User: How does a small protein recognize a surface where exposed leucine and isoleucine lie among acidic side chains and arginines? It has to cover the hydrophobic parts without leaving buried charges unpaired. That is the problem at this mostly helical site on a DUF3806 domain-containing protein from Chloroflexota.

The target is: MAEGPVEFLSPEWARQMVELAERARAGLVSFSGQDVGYDSAALHLLDEWIERMPSPSQELRLLWVAFLGEIFRRRHSGEWVIHQENGRRLAVLCPTDSGGVHRVEVATQVANRLANGLADSLALFYARESILLRQPRDL

The starting minibinder, of 65 residues, is: MSRINFTREDLADIYYIYRRSGGRISLIEPFRRYRINVSAREILRAFARHGYDVEALREWLERFR

Predicted starting complex, target first:
Amino acid sequence: MAEGPVEFLSPEWARQMVELAERARAGLVSFSGQDVGYDSAALHLLDEWIERMPSPSQELRLLWVAFLGEIFRRRHSGEWVIHQENGRRLAVLCPTDSGGVHRVEVATQVANRLANGLADSLALFYARESILLRQPRDL
Amino acid sequence: MSRINFTREDLADIYYIYRRSGGRISLIEPFRRYRINVSAREILRAFARHGYDVEALREWLERFR
């Protein structure tokens, strides 16, 4: 209708995503035996967890998506959205330093990590997207 | 055009992939595909400024550009 290609999650759904991210964080603590924050160092641990779980359940995949997205939400002032086109996929819409917005494709990235291994590392993704968010617009 | 300011966190993520992959994964092409125009030389300078041992990294980054 009057809306663009993405839809913001309802407050209730957004709260659910935060709860799922906390479950993933607790899982990373259990997996690693370390304190885990919402930062890129945690994504090193998540890359390792994914490596050991080549066939994760849908629920576990969602936990990983939620964790990755929550880092962008906290570190880059993002908001959860879902694509309206072809299969509803979760993403995080982040402001850029140039004053625009950029959609961080967290669900797609987790799928790519599972399909392609460390070539699509979540830690590398975070660095790349963070650099993009900080870049001046259109040069 | 602005030069990329690599943070310590950015470099830790890049270095993690180098170590974890045994130097077998090129990281420069993904950056260029995203219109993040960066050279191996620029990344190496950033690593050097943050105290990394750039000799081992040079071969990796220059092998893939």

Advisor: The binder's first helix runs past target S40, H44, E48 and A123, while its second helix and nearby loops cover target L124, R128 and I131. All structures and binding effects here come from computation, not experiment. Each mutant is built on and compared with the incumbent, the best design so far, and mutations always refer to the binder.

User: Describe the change in predicted affinity resulting from I17Y.

Advisor: Predicted affinity rises, and this mutant becomes the incumbent. In the binder's first helix, I17 rests against target L118, S121 and L124. Tyrosine keeps S121 and L124 but leaves L118. Its ring and hydroxyl may suit this partly polar patch, though the contacts alone do not explain the gain.

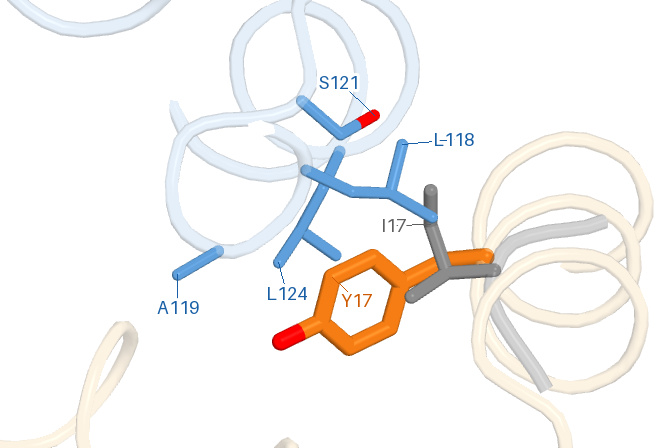
I17Y beside target L118, A119, S121 and L124, with the old side chain gray, the new one orange and target residues blue. Dashes in these pictures mark polar contacts in a single prediction; a bond that most other predictions lack is treated as absent in the text.

User: Is the Y16T, Y17T, R33H mutant expected to bind the target worse?

Advisor: Yes, far worse, so the incumbent stays. Binder Y16 lies against target H44, D47, E48 and A123, hydrogen bonding to E48 and the H44 backbone. T16 reaches only H44, and T17 only target L124. Binder I4 and D13 also lose packing, while position 33 has no steady contact either way. Shrinking both rings probably leaves the first helix poorly seated, but no mutation is isolated.

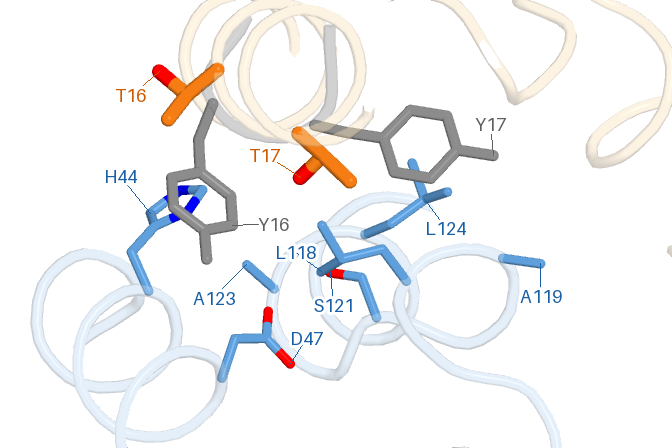
Y16T and Y17T near target H44, D47, S121, A123 and L124.

User: If the Y16F mutant were made, would it lose grip on the target?

Advisor: Yes, its predicted grip would loosen sharply, and it is set aside. Without the hydroxyl, the ring loses its hydrogen bonds to target E48 and the H44 backbone and touches only H44. Packing by binder I4 and D13 goes too. In this design, the hydroxyl seems to hold the ring in place.

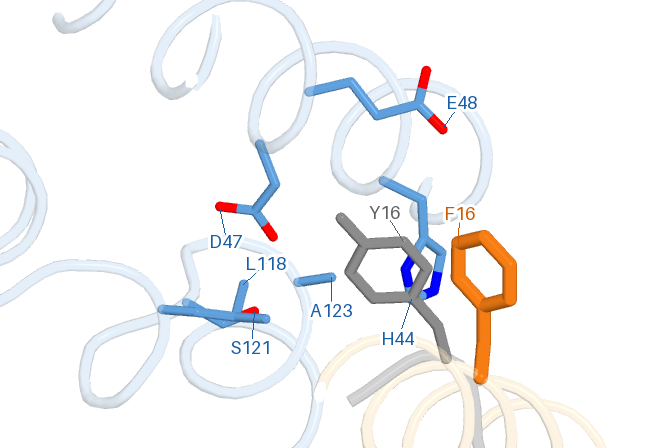
Y16F among target H44, D47, E48 and A123.

User: Do I25V and P30H together compromise recognition of the target?

Advisor: No, predicted recognition improves greatly, and both are carried forward. In the binder's second helix, P30 touches target L124, whereas H30 also lies against target R128 and hydrogen bonds to it. The shorter loop residue V25 lets go of target L118 and A119. Meanwhile, binder Y17 gains target A119, and binder L27 loses L124. The histidine's new bond is a plausible cause, but the pair shares the credit.

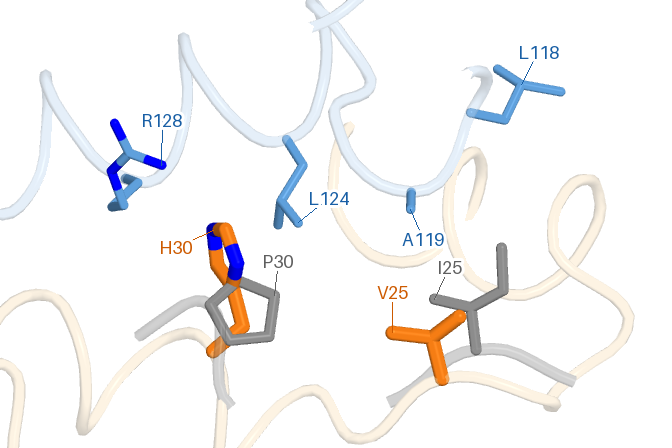
P30H and I25V with target L118, A119, L124 and R128.

User: What happens to predicted affinity with D10P, I14M and Y16R?

Advisor: It falls steeply, and the incumbent stands. The mutant cannot be placed reliably on the target, so its contacts are unknown. In the incumbent, D10 forms a salt bridge with target R134 and touches I131, I14 grazes target L124 and A127, and Y16 bonds to target H44 and E48. Proline removes a charge and may distort the first helix, but any of these mutations could contribute.

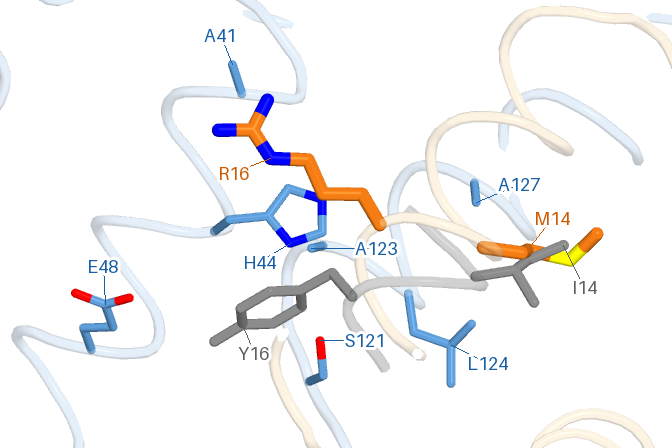
Y16R and I14M near target H44, E48, L124 and A127.

User: On the incumbent carrying V25 and H30, is Y16F predicted to bind worse?

Advisor: Yes, worse, so tyrosine stays. This time phenylalanine preserves the packing against target H44, D47 and A123. It still cannot bond to target E48 or the H44 backbone, which points to the hydroxyl's bonds as the cost.

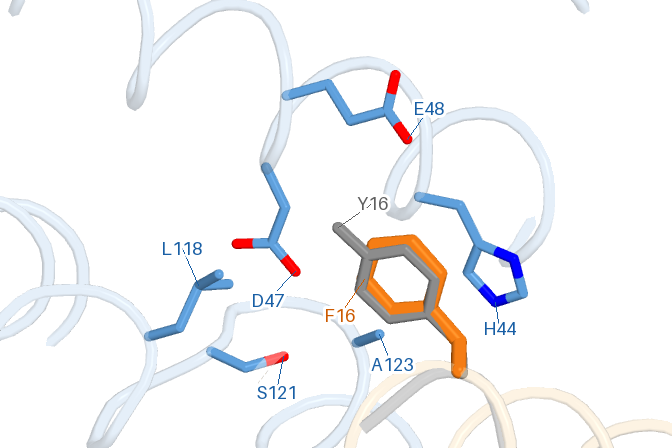
Y16F beside target H44, D47, E48 and A123.

User: Would a mutant with both D13N and Y16F lose grip?

Advisor: No, its modelled grip stays about the same, and the incumbent is kept. F16 again gives up the hydroxyl's bonds. In the first helix, N13 retains aspartate's hydrogen bonds to target S40 and H44 and its contact with A123, but loses A127. Since Y16F alone hurts, D13N appears to compensate, perhaps because a neutral amide sits more comfortably near the target's acidic residues.

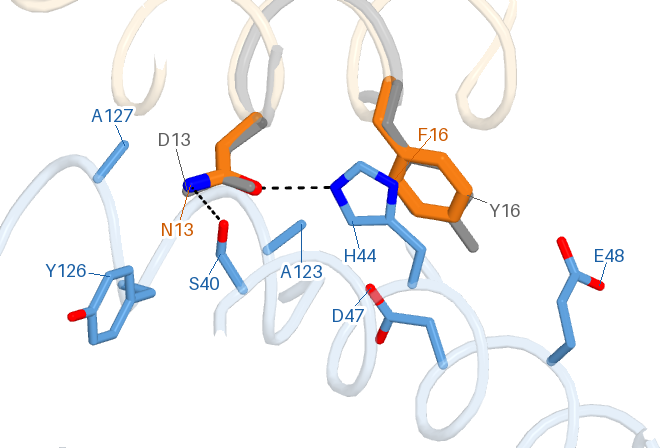
Y16F and D13N with target S40, H44, E48, A123 and A127.

User: Does combining D13N, Y17V and R20A compromise recognition?

Advisor: No, computed recognition improves, making this the incumbent. N13 keeps the bonds to target S40 and H44. V17 touches only target S121, giving up tyrosine's packing on A119 and L124 and its bond to the A119 backbone. A20 loses arginine's salt bridge to target E48 and only brushes L118, but binder S21 and V25 now meet L118. Smaller side chains may let this end of the helix settle closer, though the individual effects are unresolved.

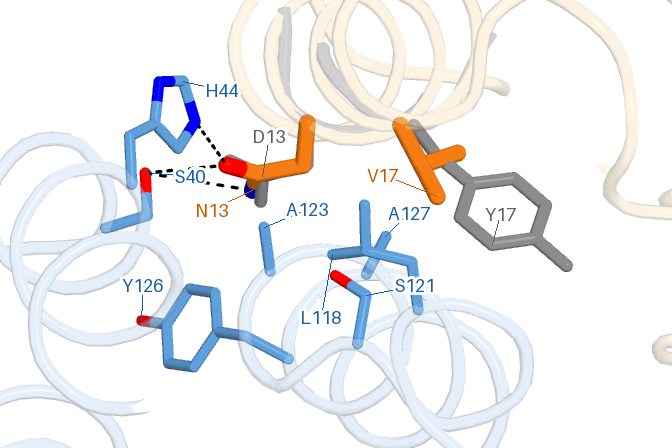
D13N and Y17V near target S40, H44, L118, S121 and A123.

User: Describe what E59D does to predicted affinity.

Advisor: Predicted affinity holds steady, and the mutation is not kept. Position 59 is in the binder's fourth helix, where neither acid makes lasting contact with the target.

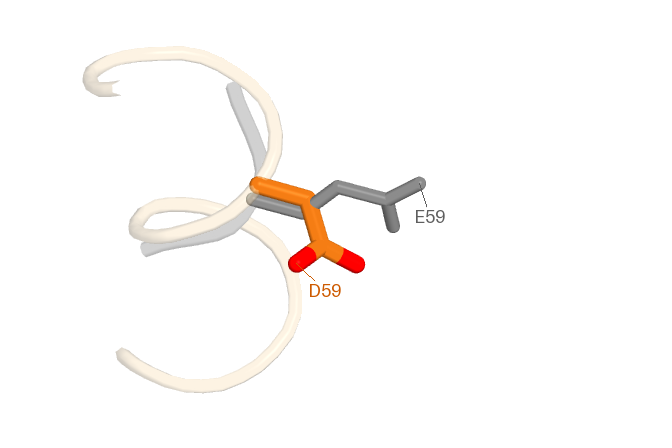
E59D, with no target residue near enough to draw.

User: Is the Y16F, N37D mutant expected to bind worse?

Advisor: No, about equally, and the incumbent remains. Binder loop position 37 has no stable contact before or after. F16 keeps the packing on target H44, D47 and A123 and loses the H44 backbone bond. In this incumbent, Y16 already lacks its bond to target E48, which may make the hydroxyl cheaper to remove.

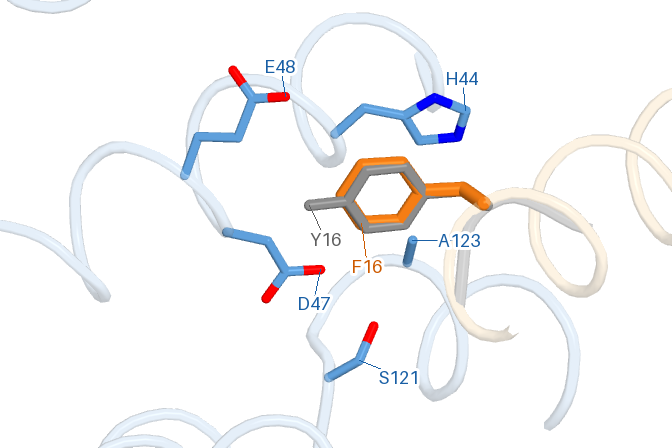
Y16F next to target H44, D47, E48 and A123.

User: Would Y16F with I28V loosen the binder's grip?

Advisor: No, the predicted grip is much the same, and neither is adopted. F16 packs as tyrosine does, minus the hydrogen bond. Position 28 in the second helix has no steady partner either way. Binder L27 and F31 pick up target L124, without evident benefit.

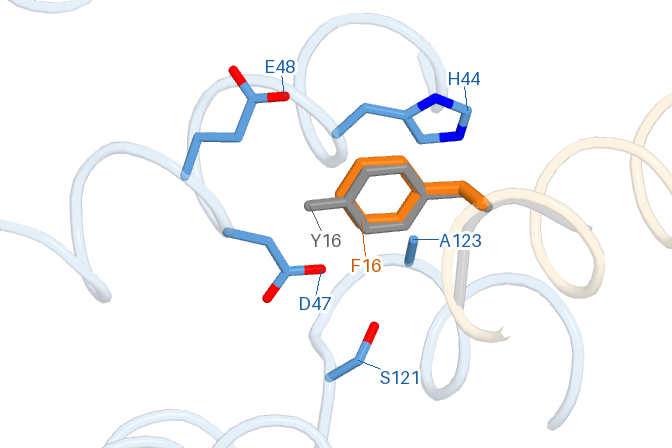
Y16F with target H44, D47, S121 and A123.

User: Do Y16F, R33K and Y34H compromise recognition?

Advisor: No, predicted recognition is essentially unaffected, so the incumbent holds. F16 keeps the ring contacts, and K33, like arginine, finds no steady partner. In the second helix, H34 rests on target R128 as tyrosine does and adds a hydrogen bond, while binder L27 gains target L124. These additions bring no clear net gain.

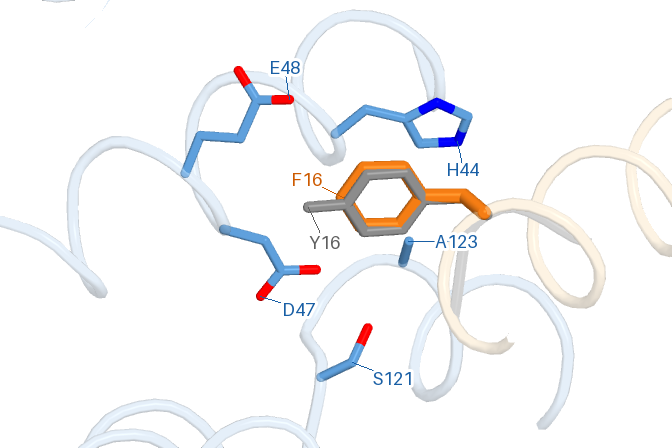
Y16F alongside target H44, D47, E48 and A123.

User: How does predicted affinity respond to N13F?

Advisor: It drops a long way, and asparagine stays. Phenylalanine touches target S40, L43, A123 and Y126 but cannot make the hydrogen bonds to S40 and H44. Binder V17 also shifts from target S121 to L124. This spot apparently needs a compact polar partner, and extra hydrophobic contact is no substitute.

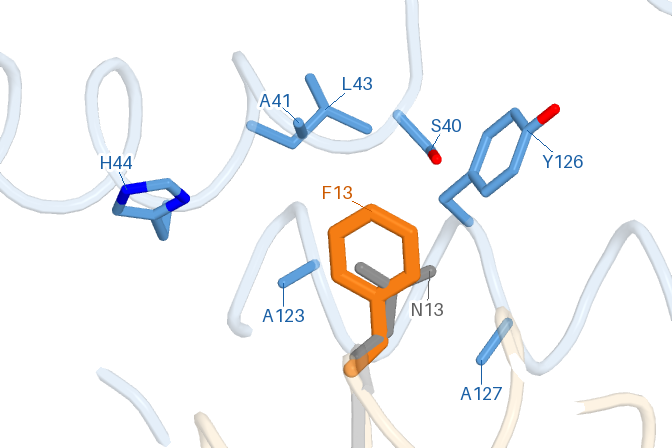
N13F among target S40, L43, H44, A123 and Y126.

User: Is the L27V, Y34H, R49A mutant predicted to bind worse?

Advisor: No, about equally, so nothing is carried forward. V27 meets target L124, which leucine only skims, and H34 adds its bond to target R128. Position 49 in the third helix makes no steady contact. Binder H30 bonds to the backbone of target A119, and binder F31 and V17 gain L124, with V17 leaving target S121. A longer set of contacts need not mean tighter predicted binding.

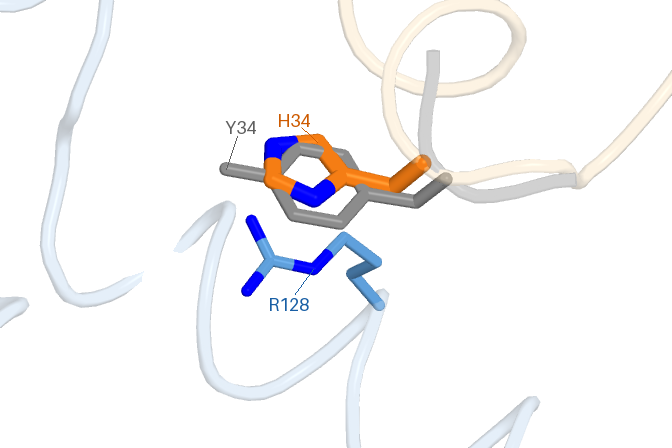
Y34H beside target R128.

User: If Y34H were made alone, would the binder lose grip?

Advisor: No, its computed grip stays level, and Y34 is retained. Both rings lie against target R128. Histidine's added hydrogen bond may only repay the cost of taking those polar groups out of water.

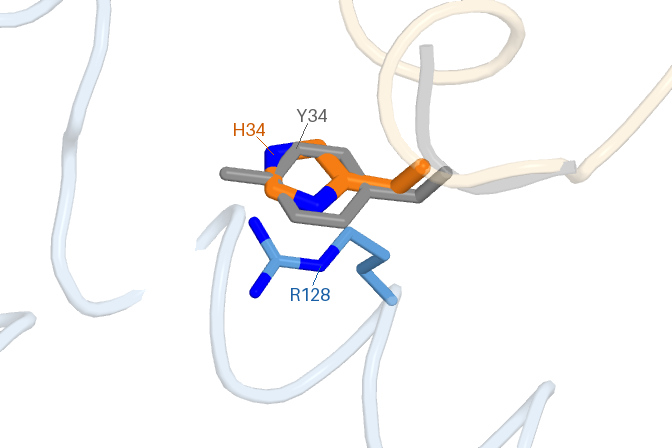
Y34H with target R128.

User: Does the combination of Y16F, I36V and R65E compromise recognition?

Advisor: No, modelled recognition is about the same, leaving the incumbent in place. F16 preserves the ring's packing. Binder loop residue I36 touches target R128, I131 and L132, while valine reaches only L132. Binder V17 trades target S121 for L124, and the binder's terminal position 65 has no steady contact with either charge.

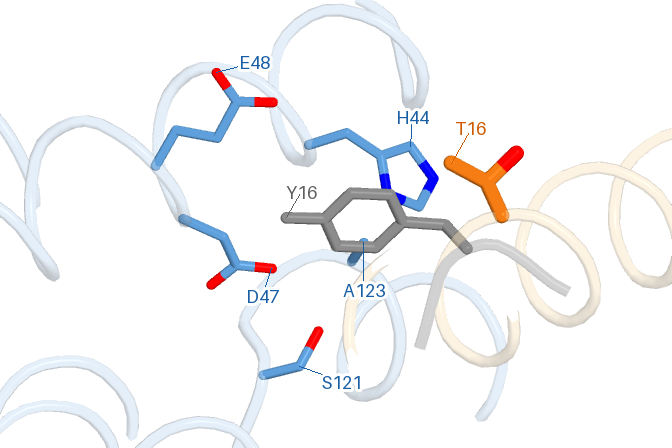
Y16T near target H44, D47, E48 and A123.

User: Before going further, describe the change in predicted affinity from E9Y with Y16T.

Advisor: Predicted affinity falls heavily, and both are dropped. In the first helix, E9 hydrogen bonds to target S40 and forms a salt bridge with R75, whereas Y9 holds on to nothing. T16 keeps only a contact with target H44. Binder S21 and I36 lose target L118 and I131 respectively, and a new salt bridge from binder R33 to target D120 does not make up the difference. Either mutation could be responsible.

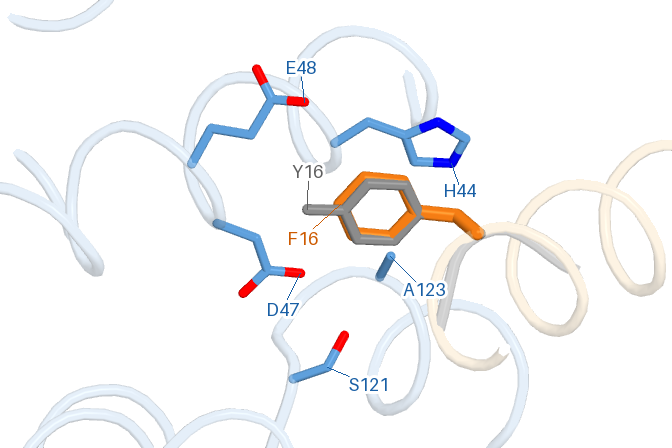
Y16F near target H44, D47, E48 and A123.

User: Is Y16F alone expected to bind worse than the present incumbent?

Advisor: No, about equally, and it is not adopted. The ring still covers target H44, D47 and A123, and binder I4 gains target Q135. The H44 backbone bond seems dispensable here. Y16F alone is costly only in the earlier incumbents, where the hydroxyl also reaches target E48.

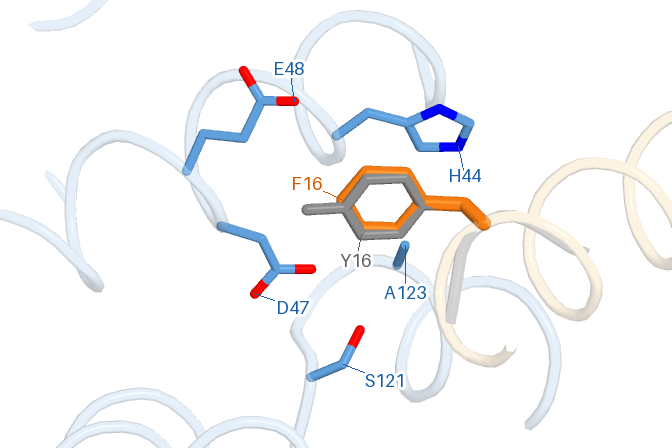
Y16F against target H44, D47 and A123.

User: Would a T7W, N13Y, H30T mutant lose grip?

Advisor: Yes, its predicted grip would loosen greatly, and the incumbent stays. No dependable bound arrangement emerges, so only the old contacts are known. Binder loop residue T7 grazes target R134, N13 bonds to target S40 and H44, and H30 bonds to target R128. A bulky ring at position 13 is a suspect, given N13F, but the other mutations may matter too.

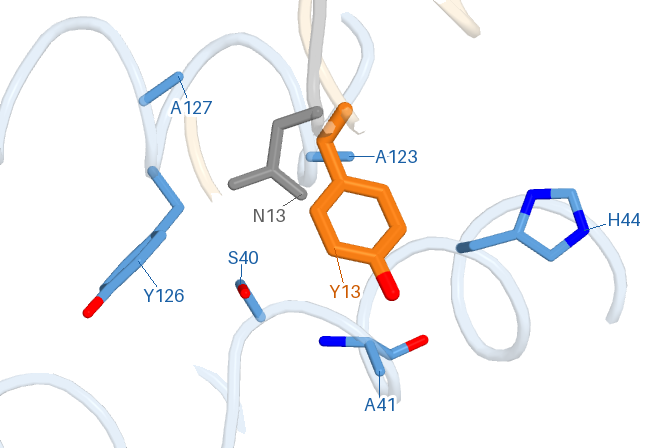
N13Y near target S40, H44, A123 and Y126.

User: Which design comes out best overall?

Advisor: The one carrying D13N, I17V, R20A, I25V and P30H, which is predicted to bind far better than the start and has a confidently modelled interface.

Its sequence is: MSRINFTREDLANIYYVYRASGGRVSLIEHFRRYRINVSAREILRAFARHGYDVEALREWLERFR

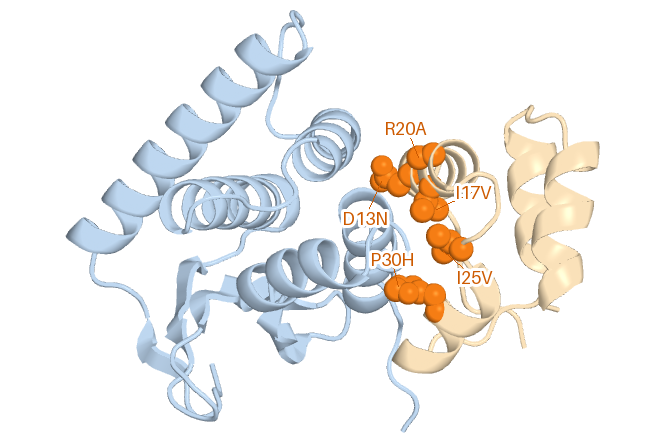
The whole final complex, with the target pale blue, the binder pale orange and side chains that differ from the start as orange spheres.

User: What does this target want from a binder?

Advisor: The predictions favor a compact polar side chain at binder position 13, such as asparagine, bonding to target S40 and H44. They favor an aromatic ring at 16 across target H44, D47 and A123, with a hydroxyl that seems most useful when it reaches E48. The best design also has acids at 9 and 10 facing target R75 and R134, histidine at 30 and rings at 31 and 34 around target R128, and hydrophobic residues at 4, 6 and 36 over target I131. Small residues at 17, 20 and 25 work in the combinations seen.

The predictions argue against a bulky ring at 13, and against combinations that remove the ring at 16 or the acids at 9 and 10. They give little reason to alter positions away from the interface, or to add contacts for their own sake.